# Substitutions in a nanobody modelled against a DUF7674 domain protein

The starting design was a nanobody (VHH) of 121 residues, and it had no reliably predicted position on its target, a DUF7674 domain-containing protein from Bacteroidota. All structures and binding effects described here were computed, not measured, and may be mistaken.

Target sequence: MNDFEKLDIFISKIVKDKLYEMVPEYSYYENEETGIYFFMNEFTSALIDEIEQSQSNKFIDNSFEFINSLGESHNLEIVNIVKVGVLEILYTSEKLKREKIEELLSEKLKPIFRSFSKYYY

Starting nanobody: QVQLQESGGGLVQPGGSLRLSCAASGRTDSSYDISWFRQAPGKEREFVAVAFWDLGAAFYADSVQGRFTVSRDDAKNTVYLQMNSLKPEDTAVYYCAIGETGSFSGEYDYWGQGTQVTVSS

Folding the sequences together gives this model.
């Protein structure tokens, strides 16, 4: 395994650890083969289901704190994990209203979220 | 545009220490993760370490783990590589680099000119 592959695994571990720390309401059974994008997609799916059932609760609030904190990263790979692993799924969900999701995002993530309009109706 | 300037290289004896600096200048609206690479004569360029801007973490190649330490001075937009317990195998030109496009798969947009480190008795 080359150093860049090891670095990707390290970044994935940091992001996963941060999620479990910031969002203790979330539980997920993972193995060593779980890729970071699949992991984040599963998290986002759980978040979508919770938003559909409730407008606000501790899980939802902590989830957006986590998403927004990652979005402040100057590491472009971490921002891409948020963009593709979370924001695109939120944007394309038929269960959610895009305007309401945008209101929960940080100022840095709002334009990234809106940029999906170039690709989706 | 970002410009990178390495400094601090030199000749040291085995077991000695050196501190390298990487000063970044140019675009002031972004903070970057800064990576260190090295290239020995007749060998391919290899990854050494990365200092993450906002994760509070650093990642090291196995060959330098426990001997090298990265640190940042954000006010000076400078990253340091403290090299301890130096070995003849550490002899190389050391480069700092930034990947503006966000991939750790080896695509780096900006490179410094390099600073020579020679470990010899």
């Amino acid at each position: 395994m080359n150093d860049f592959e090891k670095l990707d695994i390290f970044i994935s571990k940091i992001v996963k650890d941060k999620l479990y720390e910031m969002v203790p309401e979330y539980s997920y059974y993972e193995n060593e083969e779980t890729g970071i994008y699949f992991f984040m997609n599963e998290f986002t799916s759980a978040l979508i289901d919770e938003i559909e059932q409730s407008q606000s609760n501790k899980f939802i609030d902590n989830s957006f704190e986590f998403i927004n904190s990652l979005g402040e990263s100057h590491n472009l790979e971490i921002v891409n994990i948020v963009k593709v692993g979370v924001l695109e799924i939120l944007y394309t969900s038929e269960k959610l209203k895009r305007e309401k999701i945008e209101e929960l995002l940080s100022e840095k993530l709002k334009p990234i979220f809106r940029s999906f309009s170039k690709y989706y109706y | 545009q970002v410009q990178l300037q390495e400094s601090g290289g030199g000749l040291v004896q085995p077991g000695g220490s050196l501190r390298l600096s990487c000063a970044a200048s140019g675009r002031t609206d972004s903070s970057y993760d800064i990576s260190w690479f090295r290239q020995a004569p007749g060998k391919e360029r290899e990854f050494v370490a990365v200092a993450f801007w906002d994760l509070g973490a650093a990642f090291y190649a196995d060959s330098v783990q426990g001997r090298f330490t990265v640190s940042r001075d954000d006010a000076k937009n400078t990253v340091y590589l403290q090299m301890n317990s130096l070995k003849p195998e550490d002899t190389a030109v050391y480069y700092c680099a930034i990947g503006e496009t966000g991939s750790f798969s080896g695509e780096y947009d900006y490179w410094g000119q390099g600073t020579q480190v020679t470990v010899s008795s």

Residues are numbered sequentially along each chain, not by an antibody scheme. Each variant was built on, and compared with, the parent sequence, meaning the best design up to that point.

## Variant 1: D54N

D54N, in CDR2, was predicted to boost binding greatly. With aspartate here the nanobody had no dependable pose, whereas with asparagine it settled onto the target and N54 hydrogen-bonded to the backbone of target S69.

The two side chains have almost the same shape, but asparagine is neutral and can donate a hydrogen bond to a backbone carbonyl, which a charged aspartate cannot. Removing a negative charge near target E72 may also have helped. This variant became the parent sequence.

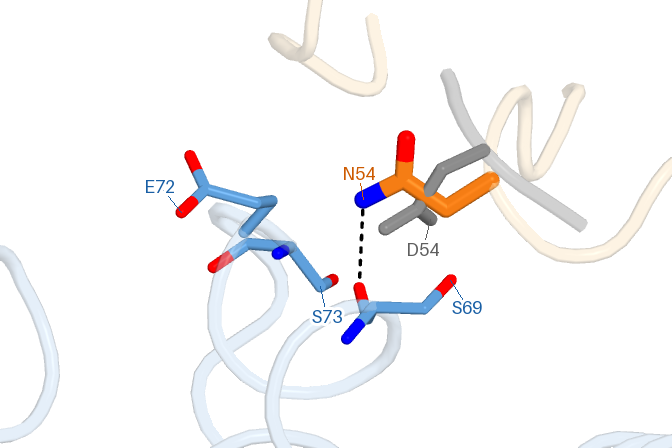
D54N near target S69, E72 and S73, with the old binder laid onto the new pose, the old side chain in gray, the new one in orange and target residues in blue. Only one of the repeated predictions is pictured each time, with dashes for its possible hydrogen bonds; some don't hold up in repeat predictions, and the text doesn't count them.

## Variant 2: V50L

V50L, also in CDR2, was predicted to be harmless, ranking about level with the parent sequence. Valine only grazed target L7, and the longer leucine did no more. Elsewhere, binder E100 gained a backbone-to-backbone hydrogen bond with target L76, and binder F104 came to rest on target D3 and F4. These additions brought no clear advantage, and V50 stayed.

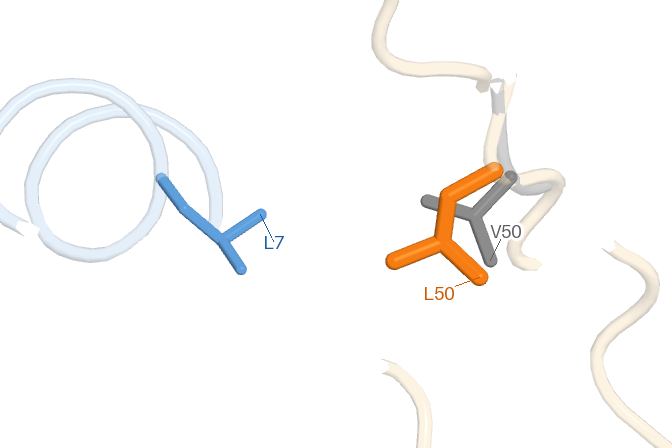
V50L beside target L7.

## Variant 3: A57S and F59Y

The CDR2 pair A57S and F59Y underperformed in silico. In the parent sequence, A57 lay against target F10 and I14, and F59 covered target K6, L7 and F10. The variant could no longer be placed on the target with confidence.

Each substitution added a hydroxyl group to a side chain facing a largely nonpolar helix surface, where it might have shed water without finding a partner. Their separate effects could not be told apart, and neither was kept.

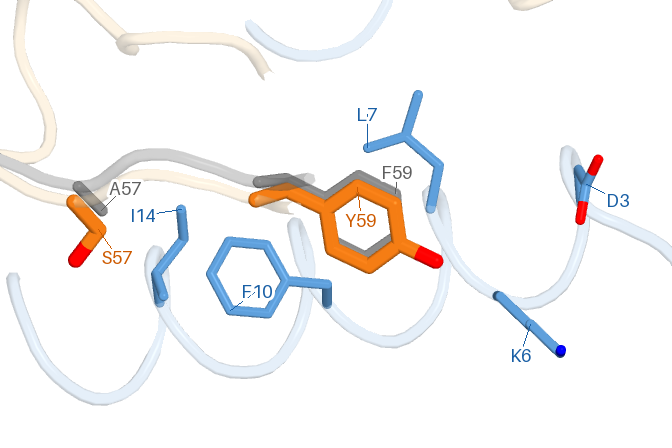
A57S and F59Y with target D3, K6, L7, F10 and I14.

## Variant 4: A58V and S105Y

Together, A58V in CDR2 and S105Y in CDR3 ranked higher than the parent sequence. Position 58 made only glancing contact with target F10, as either alanine or valine. S105 had brushed target F4, while Y105 had no consistent contact at this stage. Elsewhere, binder F104 gained packing on target L7, and binder D29 lost a hydrogen bond to target H74.

The contacts of the substituted residues did not explain the gain, which may have come from an indirect change in how the loops sat. Both substitutions were carried forward.

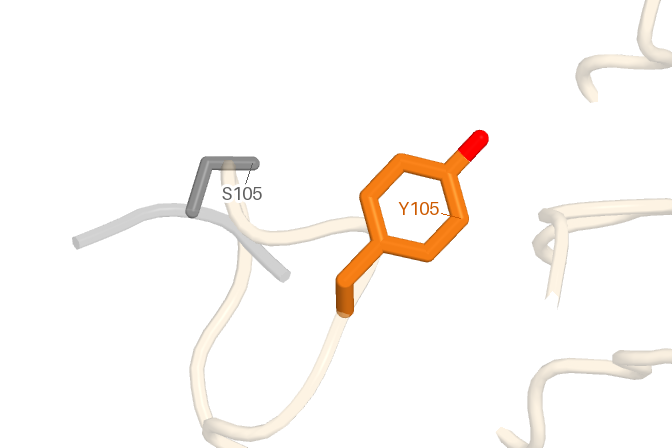
S105Y, with the old binder laid onto the new pose and no target residue close enough to be drawn.

## Variant 5: V58S

The predicted effect of V58S was negative. Serine, like valine, hardly reached target F10, but nearby CDR2 contacts disappeared: binder F52 no longer packed against target N75, nor N54 against target S73, nor L55 against target L70.

Valine favors an extended backbone, so it may have been supporting the shape of CDR2 more than engaging the target. V58 was retained.

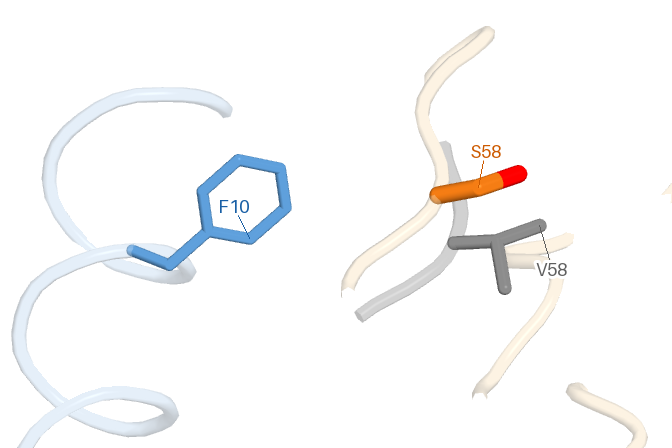
V58S near target F10.

## Variant 6: A57V

A57V was predicted to diminish binding. Valine rested on the same target residues as alanine, F10 and I14, while binder L55 lost its contact with target K18. A close approach between two negative charges, binder D62 and target D3, also vanished, but the variant still fell behind.

Alanine probably already filled the room available, and a branched side chain may have nudged the loop away from the helix. The substitution was dropped.

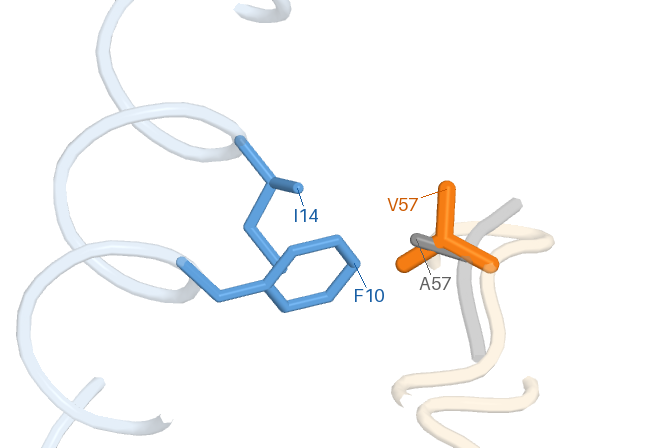
A57V against target F10 and I14.

## Variant 7: F52L, A57V and F104Y

Combining F52L and A57V in CDR2 with F104Y in CDR3 gave a variant that ranked lower. F52 had spread across target L7, F10, I11, I14, N75 and I78, whereas L52 kept only N75. V57 again lay on target F10 and I14. F104 had packed against target D3, F4 and L7, but Y104 merely skimmed target L76 and E77. Binder L55 exchanged target K18 and L70 for I78.

Two aromatic contacts with the target's first helix had thus been lost with little in return. No single substitution could be blamed, although A57V had already been unfavorable alone. The parent sequence was unchanged.

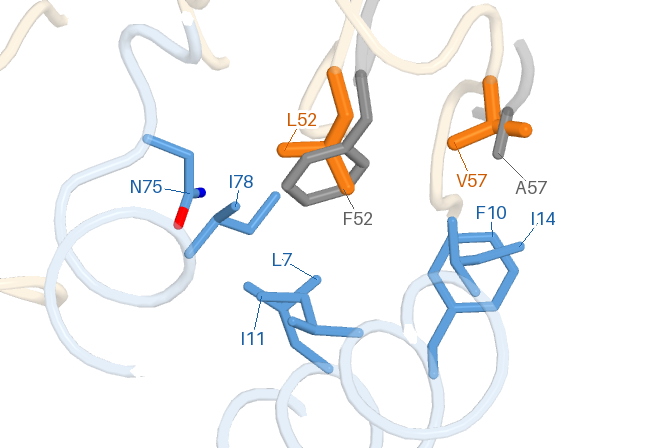
F52L and A57V with target L7, F10, I11, I14, N75 and I78.

## Variant 8: F52L, F104Y and E107P

F52L and F104Y, this time joined by E107P in CDR3, outperformed the parent sequence in silico. L52 covered less than F52 had, but stayed on target F10 and I11. Y104 gave up phenylalanine's contact with target D3 and lay against target F4, L7, D8, I11, N75 and E77. It hydrogen-bonded to D8 and, through its backbone, to E77. Position 107 had no stable target contact before or after.

Binder F37, in the framework, now packed on target F4, and the backbone of binder G102 bonded to target N75. Binder L55 again traded target K18 and L70 for I78, and binder A57 left target I14.

The smaller L52 may have made room for Y104 near target I11 and N75, and proline may have stiffened CDR3. Because this variant differed from the previous one at both 57 and 107, the gain could not be assigned to proline alone. All three substitutions entered the parent sequence.

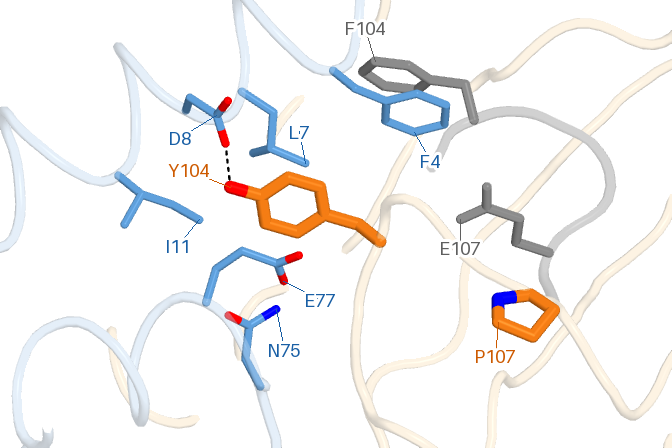
F104Y and E107P with target F4, L7, D8, I11, N75 and E77, the old binder laid onto the new pose.

## Variant 9: N54D

Restoring aspartate with N54D was predicted to be harmful. N54 had bonded to the backbone of target S69 and rested on target S73. D54 stayed on S73 but replaced the S69 bond with hydrogen bonds to target S73 and H74, including the H74 backbone. Binder Y105 gained target L7 and E77, while binder F37, L52 and S103 lost their packing on target F4, I11 and L76, respectively.

The new hydrogen bonds evidently did not make up for the losses. As in the first variant, the comparison suggested that this site suited a neutral donor better than a negative charge, and N54 stayed.

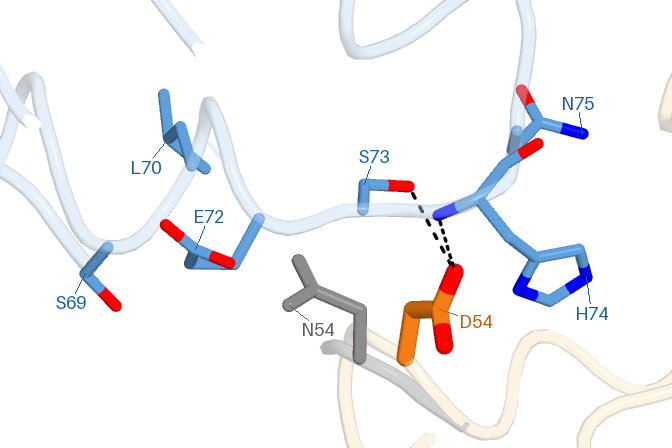
N54D among target S69, L70, E72, S73, H74 and N75.

## Variant 10: S103M

S103M, in CDR3, ranked below the parent sequence. Serine had both packed against target L76 and hydrogen-bonded to target E77. Methionine kept the packing but had no hydroxyl to offer the carboxylate. Next door, binder Y104 lost its backbone bond to target E77 and its packing on target D8, and binder F37 came away from target F4.

The small polar side chain seemed to help hold this stretch of CDR3 in place, and it was kept.

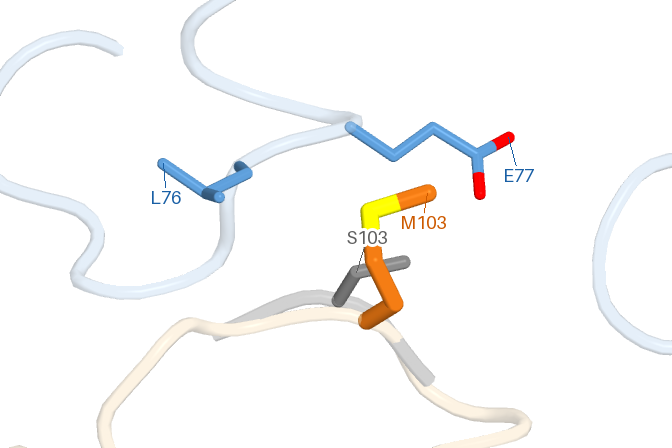
S103M beside target L76 and E77.

## Variant 11: Y104H

Y104H had a positive predicted effect. Histidine kept tyrosine's packing on target F4, L7 and E77 but gave up that on D8, I11 and N75. It preserved the hydrogen bond to target D8, and its side chain bonded to target E77, which tyrosine had bonded through its backbone. Binder D33 gained a hydrogen bond to target N75, while binder G102 lost its bond to that residue and binder L52 left target I11.

A compact ring with two nitrogens plausibly suited a site flanked by two carboxylates, especially if it took up a proton. This variant became the parent sequence.

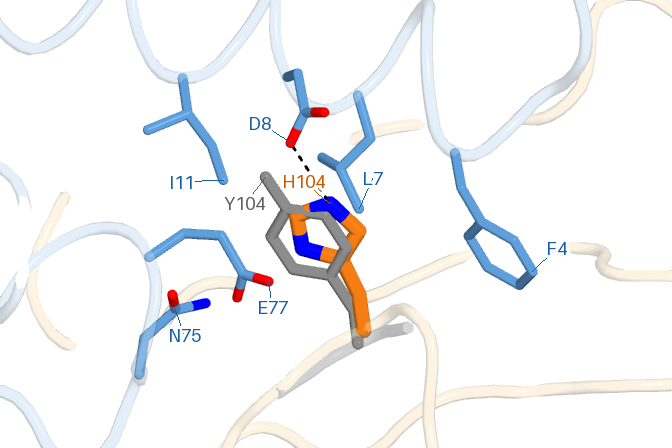
Y104H with target F4, L7, D8, I11, N75 and E77.

## Variant 12: S31Y

In CDR1, S31Y was predicted to diminish binding sharply. Serine had hydrogen-bonded to target H74, which tyrosine scarcely contacted. Binder L55 also lost target I11. New packing of binder S103 on target E77, and a bond from binder Y105 to the backbone of target F4, did not compensate.

Tyrosine carries its hydroxyl much farther from the backbone, probably too far to reproduce serine's bond. It was not adopted.

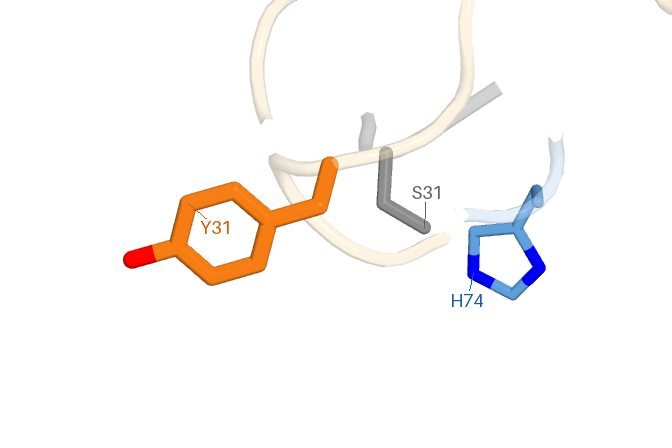
S31Y beside target H74.

## Variant 13: S31N

S31N also underperformed in silico, though less severely than the tyrosine. Asparagine lost the hydrogen bond to target H74 and only brushed target E72 and H74. Binder S103 gained packing on target E77, and binder H104 a bond to target N75.

Both replacements could form hydrogen bonds in principle, so serine's short reach seemed to matter more than polarity alone. S31 remained.

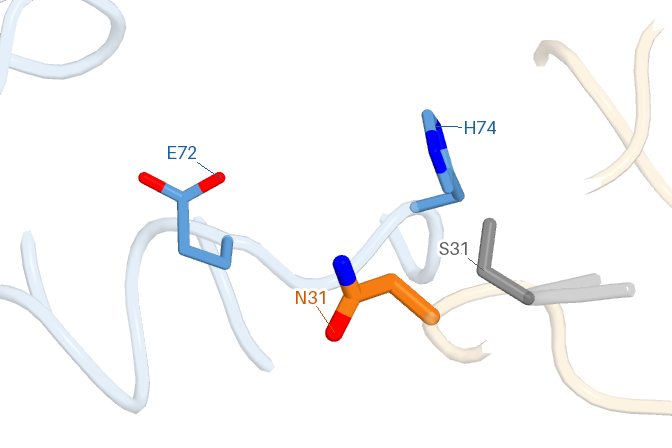
S31N near target E72 and H74.

## Variant 14: D33Y and S103A

D33Y in CDR1 with S103A in CDR3 ranked far lower than the parent sequence. Y33 lay against target H74 and N75 but lacked aspartate's hydrogen bond to N75. A103 kept neither serine's packing on target L76 nor its bond to target E77. Binder F37 and F47 both lost target F4, and binder N54 lost its bond to target S69.

Removing two polar attachments at once appeared to loosen the wider interface, though the share of each was unknown. Both substitutions were discarded.

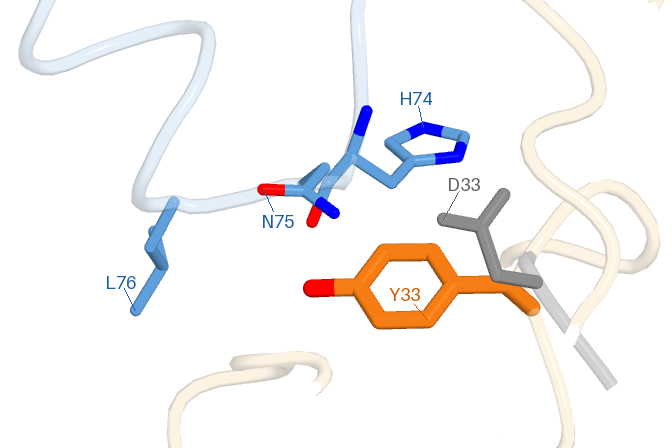
D33Y with target H74, N75 and L76.

## Variant 15: Y32K, D33E and V50I

The predicted effect of Y32K and D33E in CDR1, with V50I in CDR2, was strongly negative. Y32 had packed against target H74, which lysine only grazed. E33 lost the bond to target N75 and made faint contact with target S73 and N75. I50 rested on target L7, as valine by now did. Binder H104 gained a bond to target N75, but binder N54 lost target S69 and binder L55 lost target I11 and V15.

The contacts pointed toward CDR1, where a flat ring and a short carboxylate gave way to longer, more flexible chains, but no substitution was isolated. None was kept.

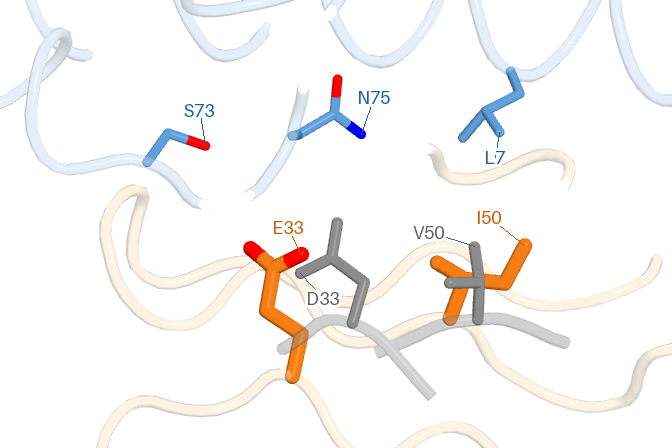
D33E and V50I with target L7, S73 and N75.

## Variant 16: F59W, S103W and H104L

F59W in CDR2, with S103W and H104L in CDR3, was predicted to be very harmful. W59 added target D3 to phenylalanine's contacts with K6, L7 and F10. W103 packed on target L76 and E77 without serine's hydrogen bond. L104 left target F4 and L7 for I11 and N75, and although it still lay on target E77 and bonded to it through the backbone, histidine's side-chain bonds to D8 and E77 were gone. Binder A57 and Y105 gained target I14 and E77, respectively, while binder F37 lost target F4 and binder L55 lost target I11 and V15.

Nonpolar bulk was probably a poor substitute for hydrogen-bond donors beside the target's acidic residues. The three effects were not separated, and the parent sequence stood.

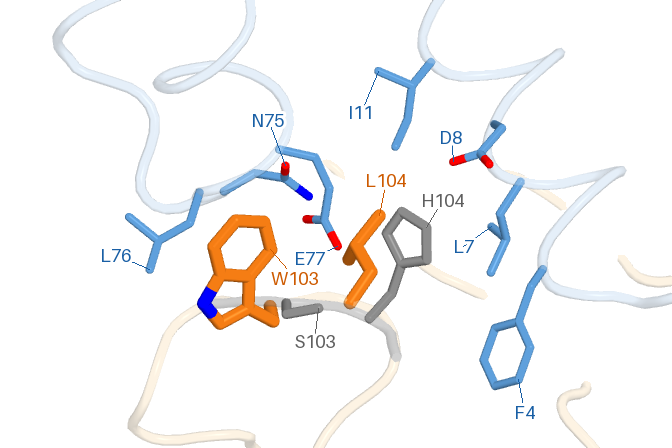
S103W and H104L with target F4, L7, D8, I11, N75, L76 and E77.

## The final design

The best design was variant 11, which differed from the start by F52L, D54N, A58V, F104H, S105Y and E107P. It ranked far higher than the starting nanobody and had a confidently predicted interface.

Final nanobody: QVQLQESGGGLVQPGGSLRLSCAASGRTDSSYDISWFRQAPGKEREFVAVALWNLGAVFYADSVQGRFTVSRDDAKNTVYLQMNSLKPEDTAVYYCAIGETGSHYGPYDYWGQGTQVTVSS

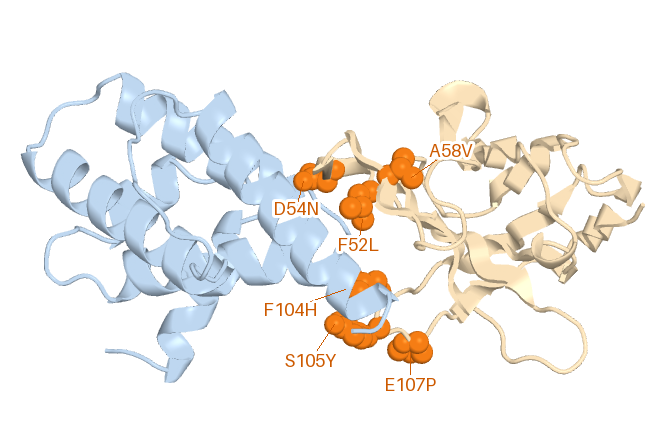
The whole final complex, with the target in pale blue, the binder in pale orange and the side chains that differ from the start as orange spheres.

## What the predictions favored on this target

Along the target's first helix, the predictions favored nonpolar cover. Binder F37 and F47 lay on target F4, V50 on L7, L52 and A57 on F10, and F59 on K6, L7 and F10. Binder L55 reached target I11, I14 and V15, as well as I78. At the edge, binder D62 formed a salt bridge with target K6. Position 57 did best as a small alanine, and position 58 did better as valine than as serine despite little direct contact.

Around target S69 to N75, the predictions favored short polar side chains. Binder N54, bonded to the backbone of target S69, gave the largest single predicted gain. Binder S31 bonded to target H74 and D33 to target N75, with the ring of binder Y32 resting on H74.

At the target's acidic D8 and E77, they favored hydrogen-bond donors in CDR3: S103 for E77, H104 for both, and Y105, which in the final model bonded to D8 and packed on target F4. The backbone of binder G102 paired with that of target L76.

The predictions argued against aspartate at binder position 54, valine at 57, larger side chains at 31 and the loss of the hydroxyl at 103. With less certainty, since these came only in combinations, they also disfavored added hydroxyls at 57 and 59, replacement of Y32 or D33, and leucine at 104.